Researcher: The target is a conjugal transfer TraD family protein from Brucella: MSVKRKKDLRKKYLLGEIVVRAGLSTADRAFLLGGLLELARLLPDTAEFQRLRNRGEMAFRAKASDPHWQEEPDAAQ

The starting design is an antibody Fv: VH: QVQLQQWGAGLLKPSETLSLTCAVYGGSLSGYYLSWIRQPPGKGLEWIGEIDRSGSPDYNPSLKSRVTMSVDTSKNQFSLKVSSVTAADTAVYFCARADIPRPELDVWGKGTTVTVSS VL: QSVLTQPPSASGTPGQRVSISCSGSSSNIGDSVVWWYQQLPGTAPKLLIFENFLRPSGVPDRFSGSKSGTSASLAISGLRSEDEADYYCAAEGDDDVMVVFGTGTKVTVL

Backbone model:
């Protein structure tokens, strides 16, 4: 596996953990994308952006917020 | 609870091969990237490379031509070799691990001082 | 040249807040997450912050991290003498480099 592929997999894993932590792992994929497209329109210096960012930080900091890491299948064999 | 214990020769002459070993206690090699990092005296940290239990390594491009990492799954150990050493390879060498696929190194060995004489 | 830039030193008196910047690029910090290490004199680095602002078990909440764009910051509130150490940020590097470290910041407690 190339270094670029390893980095891409890490990025996808970390983003996927956010979806799982939000309770959306089984949500409709079109609904998820639509919601994310609305989020992508928020400018970083707006009150709504900061409110959402703060809510997310609080959720990450809640007790027992460790990522659910599982032993990956042996992809390198 | 998981511990990394490391050892190897600490004093080398120029052109020799540096060889270090790291053993994992209280855990397995499976599910981890296993890394070597070095720190020259009074300087910062430099990533050398990482390897998984299958023996598939990735090396820092600046060192790649001189570096070999290996894994011995039967002994729960992994190793570093740096060939053709010079005074520039003088450093404290650390082994460390990260949960696959996570990027952060969460458990570190205590370090081995390697001095290459001039 | 894949390196994260930190100030070489920072200082404060006990109880103060000290902040350490970490500057990178869109290809390292901007594209992933940042983590931080504390290195006490004569010891191995210890993971202090991961995923930009999360703390491992046992790290007190007076350590906080943040990331914005291509930069990150570590803050130490309620500074104590035991916080005197070197601090390194880290991220995924450019191209074929899996890990890049910051240049390091020595924190002195006055």
């Amino acid at each position: 596996m190339s270094v670029k592929r390893k980095k891409d997999l890490r990025k996808k894993y970390l983003l996927g953990e956010i979806v799982v932590r939000a309770g959306l792992s089984t949500a409709d994929r079109a609904f998820l994308l639509g919601g994310l497209l609305e989020l992508a329109r928020l400018l970083p210096d707006t009150a709504e952006f900061q409110r959402l960012r703060n809510r997310g930080e609080m959720a990450f900091r809640a007790k027992a917020s460790d990522p659910h890491w599982q032993e990956e299948p042996d992809a390198a064999q | 609870q998981v511990q990394l214990q490391q050892w190897g020769a600490g004093l080398l002459k120029p052109s020799e091969t540096l060889s270090l070993t790291c053993a994992v206690y209280g855990g397995s090699l499976s599910g981890y990237y296993l890394s070597w990092i070095r720190q020259p005296p009074g300087k910062g940290l430099e990533w050398i490379g990482e390897i998984d239990r299958s023996g598939s390594p990735d090396y820092n491009p600046s060192l790649k031509s001189r570096v070999t990492m290996s894994v011995d799954t039967s002994k729960n150990q992994f190793s570093l070799k740096v060939s053709s050493v010079t005074a520039a390879d003088t450093a404290v060498y650390f082994c460390a691990r990260a949960d696959i696929p996570r990027p952060e190194l969460d458990v570190w060995g205590k370090g081995t001082t390697v001095t290459v004489s001039s | 040249q894949s390196v994260l830039t930190q100030p070489p030193s920072a200082s404060g008196t006990p109880g103060q807040r000290v902040s350490i910047s970490c500057s990178g690029s869109s290809s390292n910090i901007g594209d992933s997450v940042v983590w931080w290490y504390q290195q006490l004199p004569g010891t191995a680095p210890k993971l202090l912050i991961f995923e930009n602002f999360l703390r491992p078990s046992g790290v007190p909440d007076r350590f906080s991290g943040s990331k914005s764009g291509t930069s990150a910051s570590l803050a130490i509130s309620g500074l104590r003498s035991e916080d005197e150490a070197d601090y390194y940020c880290a991220a995924e590097g450019d191209d074929d480099v899996m890990v890049v470290f910051g240049t390091g910041t020595k924190v002195t407690v006055l």

How does it sit?

Modeller: Structures and outcomes here are all computed predictions, not measurements. Numbering is sequential along each chain.

Acidic binder residues meet a basic target helix. Heavy-chain E50 pairs with target K6 and R10, heavy-chain D58 with K6, light-chain E92 with R10 and light-chain D31 with K11. Heavy-chain R102 pairs with target E17, while light-chain F53 lies against another helix.

Researcher: What about heavy-chain D52M with light-chain F53W?

Modeller: D52 has no consistent contact, and F53 rests on target E57, F60 and R61. The candidate ranks worse than the start and has no reliable pose. Tryptophan may be too bulky, but either replacement could be responsible.

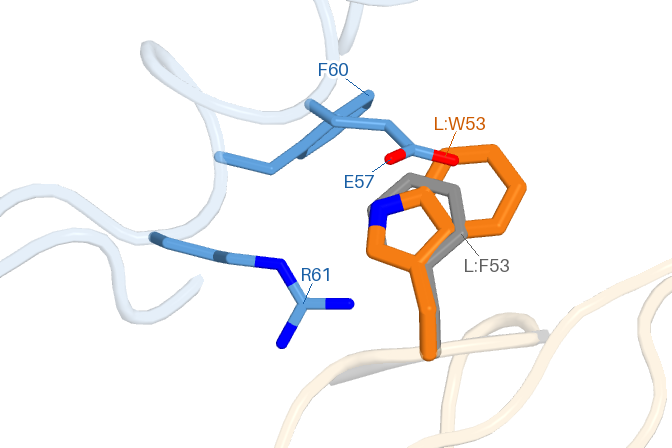
Light-chain F53W overlaid on the earlier pose, with the old side chain gray, the new one orange and target E57, F60 and R61 blue. The close-ups each come from a single predicted structure, whose polar contacts are dashed; the text counts only contacts that most of the models share.

Researcher: Heavy-chain I100M with light-chain E51D?

Modeller: I100 makes no lasting contact; E51 touches target L14 and sits near E17. Predicted affinity is about unchanged. M100 stays disengaged, and D51 loses L14 while remaining near E17, so any repulsion probably persists.

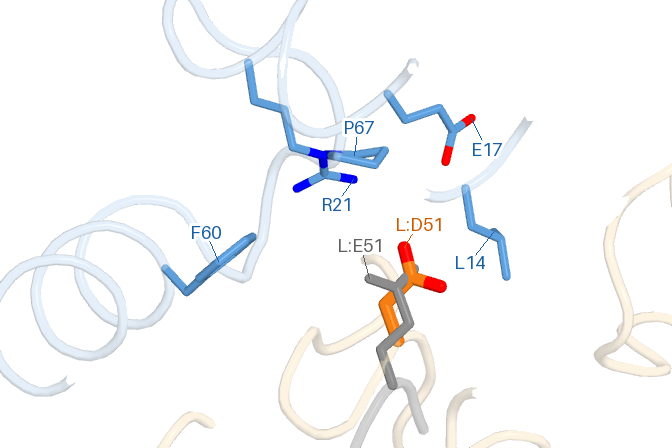
Light-chain E51D with target L14, E17 and F60.

Researcher: Heavy-chain P103A?

Modeller: This CDR-H3 proline leans on target R10. The candidate ranks better and becomes the running best. Alanine still touches R10, but the pose shifts: heavy-chain R102 meets target Y13 and light-chain E92 packs against R10, while heavy-chain E50 and P101 lose their bonds to R10. Removing the rigid ring may let the loop settle.

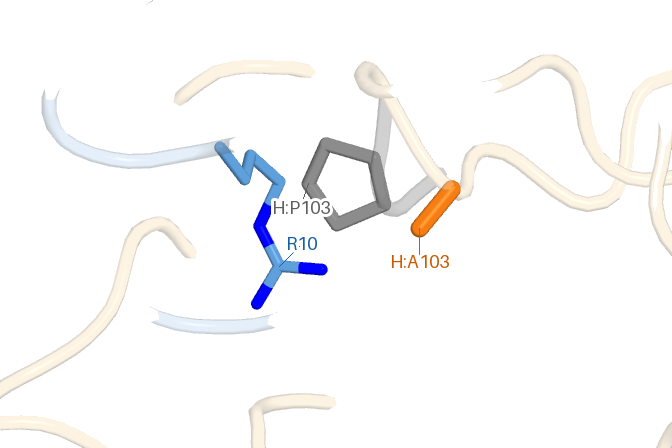
Heavy-chain P103A with target R10.

Researcher: Heavy-chain R102E with light-chain D96I?

Modeller: R102 lies against target Y13 and pairs with E17; D96 grazes target V3. The candidate is predicted to bind far worse, with no dependable pose. Repulsion from E17 is plausible, though D96I may contribute.

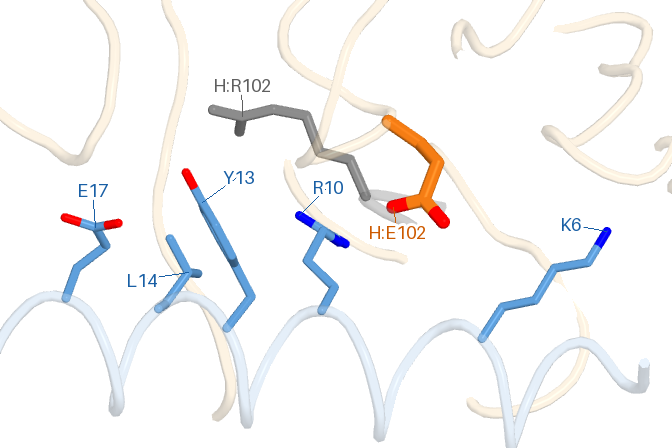
Heavy-chain R102E with target R10, Y13 and E17.

Researcher: Heavy-chain D58E?

Modeller: D58, in CDR-H2, touches target V3 and forms a salt bridge with K6. Predicted affinity is far lower, and the pose is uncertain. Since the charge is preserved, side-chain length seems to matter.

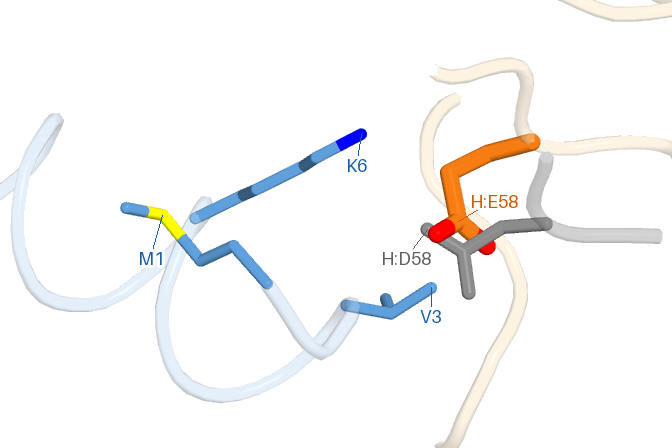
Heavy-chain D58E with target M1, V3 and K6.

Researcher: Heavy-chain D58Q with light-chain E92Q?

Modeller: D58 holds target V3 and K6, while E92, in CDR-L3, touches target K7 and pairs with R10. This ranks far worse, and no trustworthy pose emerges. Neutral amides cannot form salt bridges, a likely cause, although the replacements are not separated.

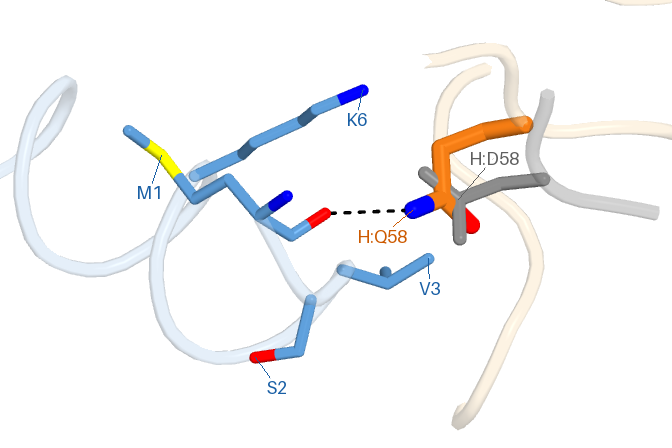
Heavy-chain D58Q with target V3 and K6.

Researcher: Heavy-chain I100E and A103G?

Modeller: I100 now brushes target L9, and A103 rests on R10. The pair is predicted to boost binding, so both enter the running best. E100 and G103 only graze R10, but heavy-chain R102 gains a backbone hydrogen bond to it, and light-chain D96 settles against target V3. Flexibility, added negative charge near the basic helix, or both may help.

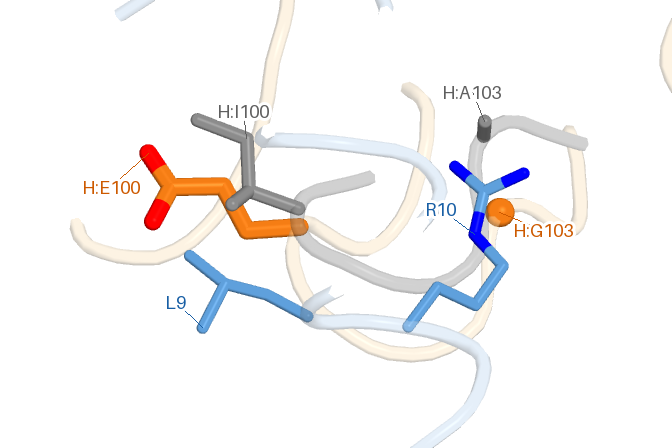
Heavy-chain I100E and A103G with target L9 and R10.

Researcher: Heavy-chain R102F and G103S?

Modeller: R102 hydrogen-bonds to target R10 and Y13 and pairs with E17; G103 skims R10. Predicted affinity is much lower. F102 keeps the backbone bond and lies against target L9 and R10, abandoning Y13 and E17. S103 still skims R10, and light-chain D96 loses its packing on V3. The missing salt bridge is a likely cause, but serine may share the blame.

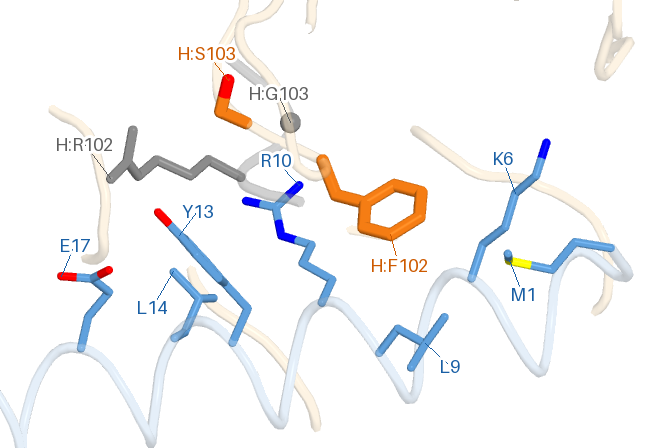
Heavy-chain R102F and G103S with target L9, R10, Y13 and E17.

Researcher: Heavy-chain L34W?

Modeller: L34, in CDR-H1, has no stable target contact. The candidate ranks about level and is not kept. Tryptophan makes none either, which probably explains the tolerance.

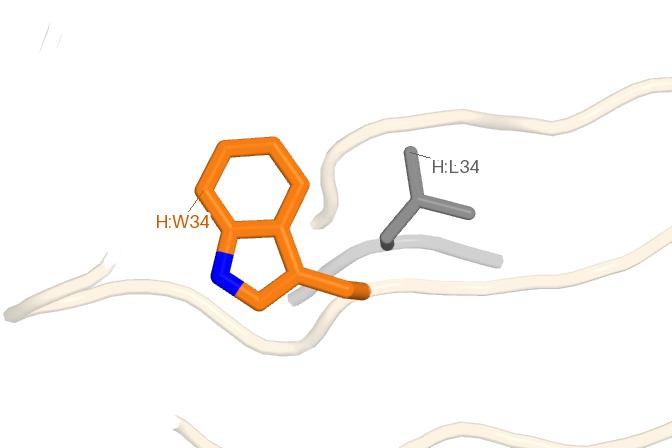
Heavy-chain L34W, with no target residue close enough to draw.

Researcher: Light-chain E92L?

Modeller: E92 rests on target K7 and forms a salt bridge with R10. This replacement is predicted to diminish binding greatly. Leucine touches both but cannot pair charges, and the backbone bond to R10 passes from heavy-chain R102 to E100. Packing apparently cannot substitute for the acid.

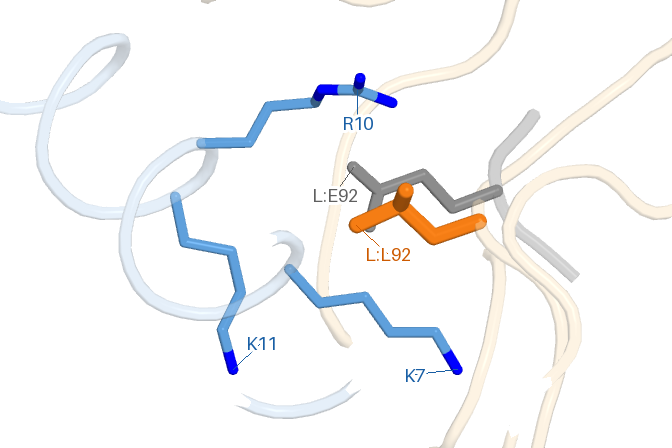
Light-chain E92L with target K7, R10 and K11.

Researcher: Heavy-chain S56T and R102E?

Modeller: S56 brushes target M1, and R102 engages R10, Y13 and E17. The candidate ranks worse. T56 still brushes M1, while E102 stays against Y13 but loses the hydrogen bonds and puts a negative charge beside E17. The charge reversal is the likelier cause, though it is not isolated.

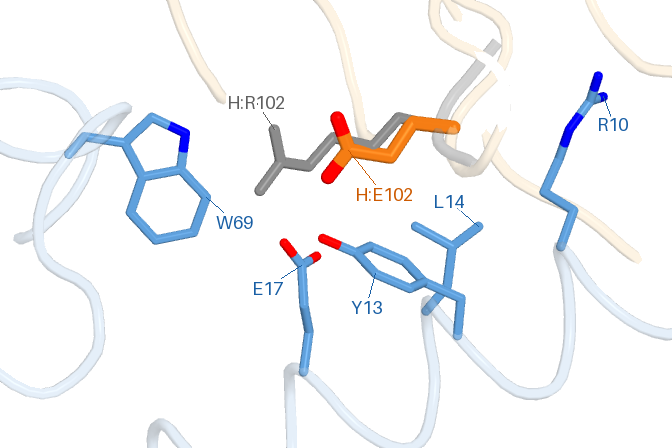
Heavy-chain R102E with target R10, Y13 and E17.

Researcher: Heavy-chain P101L with light-chain M98G?

Modeller: P101 touches target Y13 and bonds to R10 through its backbone; M98 covers target V3, K6 and K7. This is predicted to bind worse. L101 keeps proline's contacts, whereas G98 scarcely reaches V3. The pose shifts, with target K7 trading light-chain D95 for S27 and D31. Lost methionine packing may be the main cost.

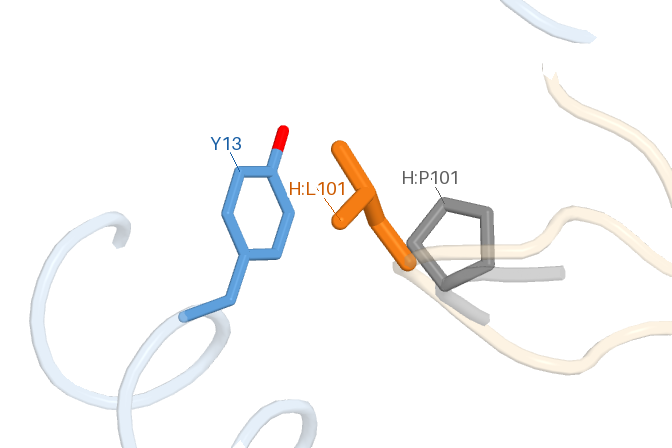
Heavy-chain P101L with target Y13.

Researcher: Light-chain L54N and D95E?

Modeller: L54, in CDR-L2, sits against target F60 and A64, and D95's backbone bonds to target K7. Predicted affinity hardly moves, so the running best stands. N54 only grazes F60 and S65, E95 keeps the bond, and light-chain R55 gains one to target R61's backbone. Leucine's packing appears dispensable.

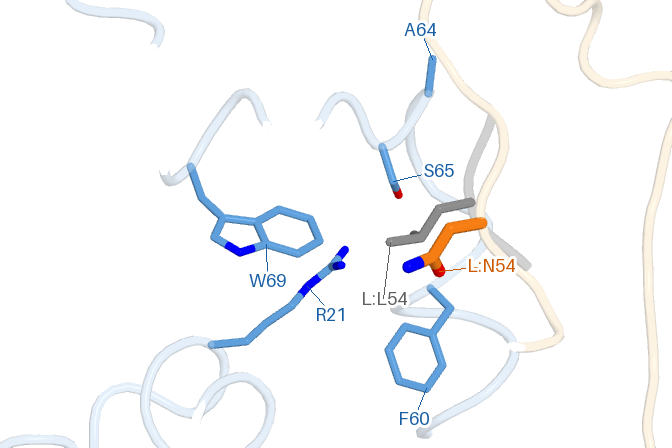
Light-chain L54N with target F60, A64 and S65.

Researcher: Light-chain D96Y?

Modeller: D96 nestles against target V3. With tyrosine, the candidate ranks worse. The ring makes only glancing contact with V3, so poorer fit or lost negative charge may be responsible.

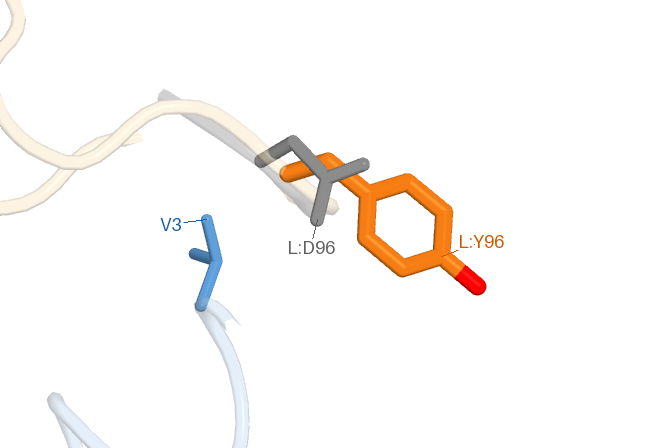
Light-chain D96Y with target V3.

Researcher: Light-chain P56D?

Modeller: P56 has no persistent target contact. The ranking is essentially unchanged, and proline stays. Aspartate finds no partner either, suggesting a peripheral position.

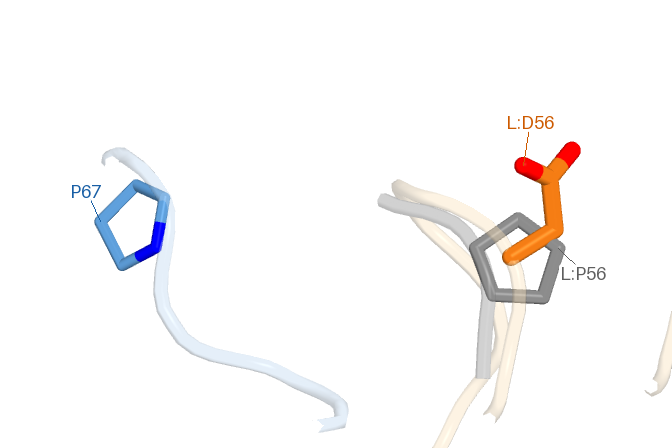
Light-chain P56D with target P67.

Researcher: Heavy-chain R102K?

Modeller: R102 bonds to target R10, Y13 and E17. The candidate is predicted to bind about equally well, and arginine stays. Lysine loses the Y13 hydrogen bond but touches Y13 and L14, keeping the R10 backbone bond and E17 salt bridge. Positive charge seems to be what counts.

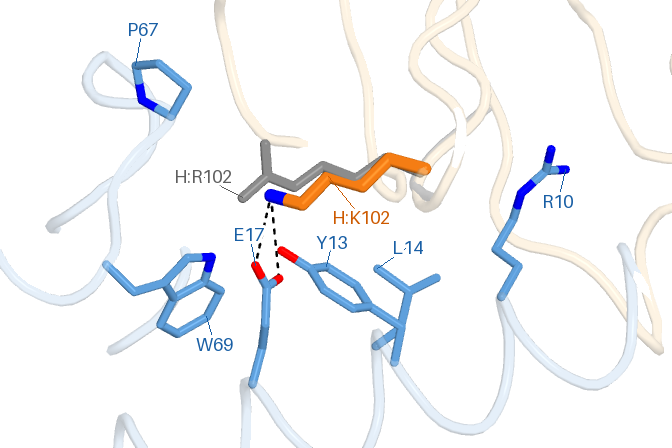
Heavy-chain R102K with target R10, Y13, L14 and E17.

Researcher: Light-chain L54A?

Modeller: L54 contacts target F60 and A64. Predicted affinity is higher, making this the running best. Alanine merely brushes F60, and the pose shifts: heavy-chain D99 hydrogen-bonds to target H68, heavy-chain R102 reaches L14 and P67, and light-chain E51 leaves L14. A side chain smaller than leucine or asparagine may allow this repositioning.

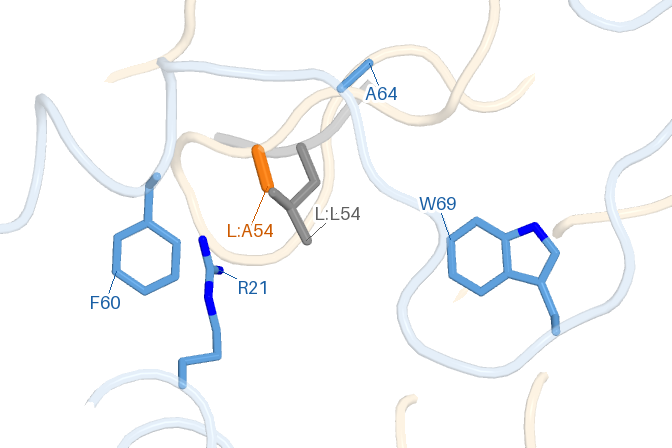
Light-chain L54A with target F60, A64 and W69.

Researcher: Which design is best overall?

Modeller: The one carrying heavy-chain I100E and P103G with light-chain L54A, which ranks far better than the start: VH: QVQLQQWGAGLLKPSETLSLTCAVYGGSLSGYYLSWIRQPPGKGLEWIGEIDRSGSPDYNPSLKSRVTMSVDTSKNQFSLKVSSVTAADTAVYFCARADEPRGELDVWGKGTTVTVSS VL: QSVLTQPPSASGTPGQRVSISCSGSSSNIGDSVVWWYQQLPGTAPKLLIFENFARPSGVPDRFSGSKSGTSASLAISGLRSEDEADYYCAAEGDDDVMVVFGTGTKVTVL

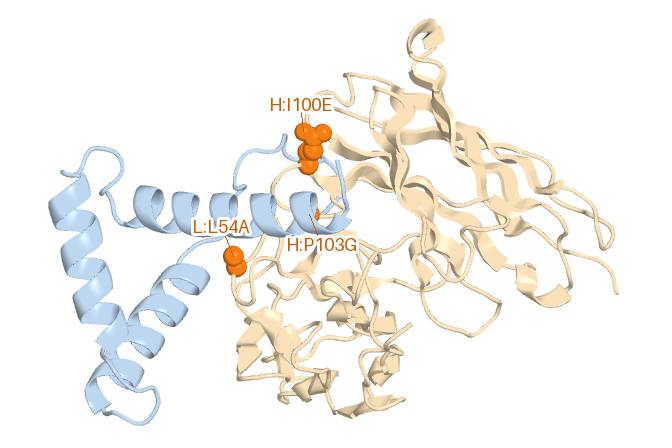
The final complex, with the target pale blue, the binder pale orange and side chains that differ from the start as orange spheres.

Researcher: What does this target want from a binder?

Modeller: The predictions favor acids facing its basic helix, especially aspartate at heavy-chain 58 for target K6 and glutamate at light-chain 92 for R10. Heavy-chain 102 suits arginine or lysine, opposite target E17. Light-chain D96 and M98 supply packing around target V3, and light-chain F53 around F60, although M98 and F53 are changed only alongside other replacements. Small residues are favored at heavy-chain 103 and light-chain 54.

They argue against lengthening heavy-chain D58, removing the charge of light-chain E92 or putting tyrosine at light-chain 96. Paired replacements also caution against an acid or aromatic at heavy-chain 102, glycine at light-chain 98 and tryptophan at light-chain 53.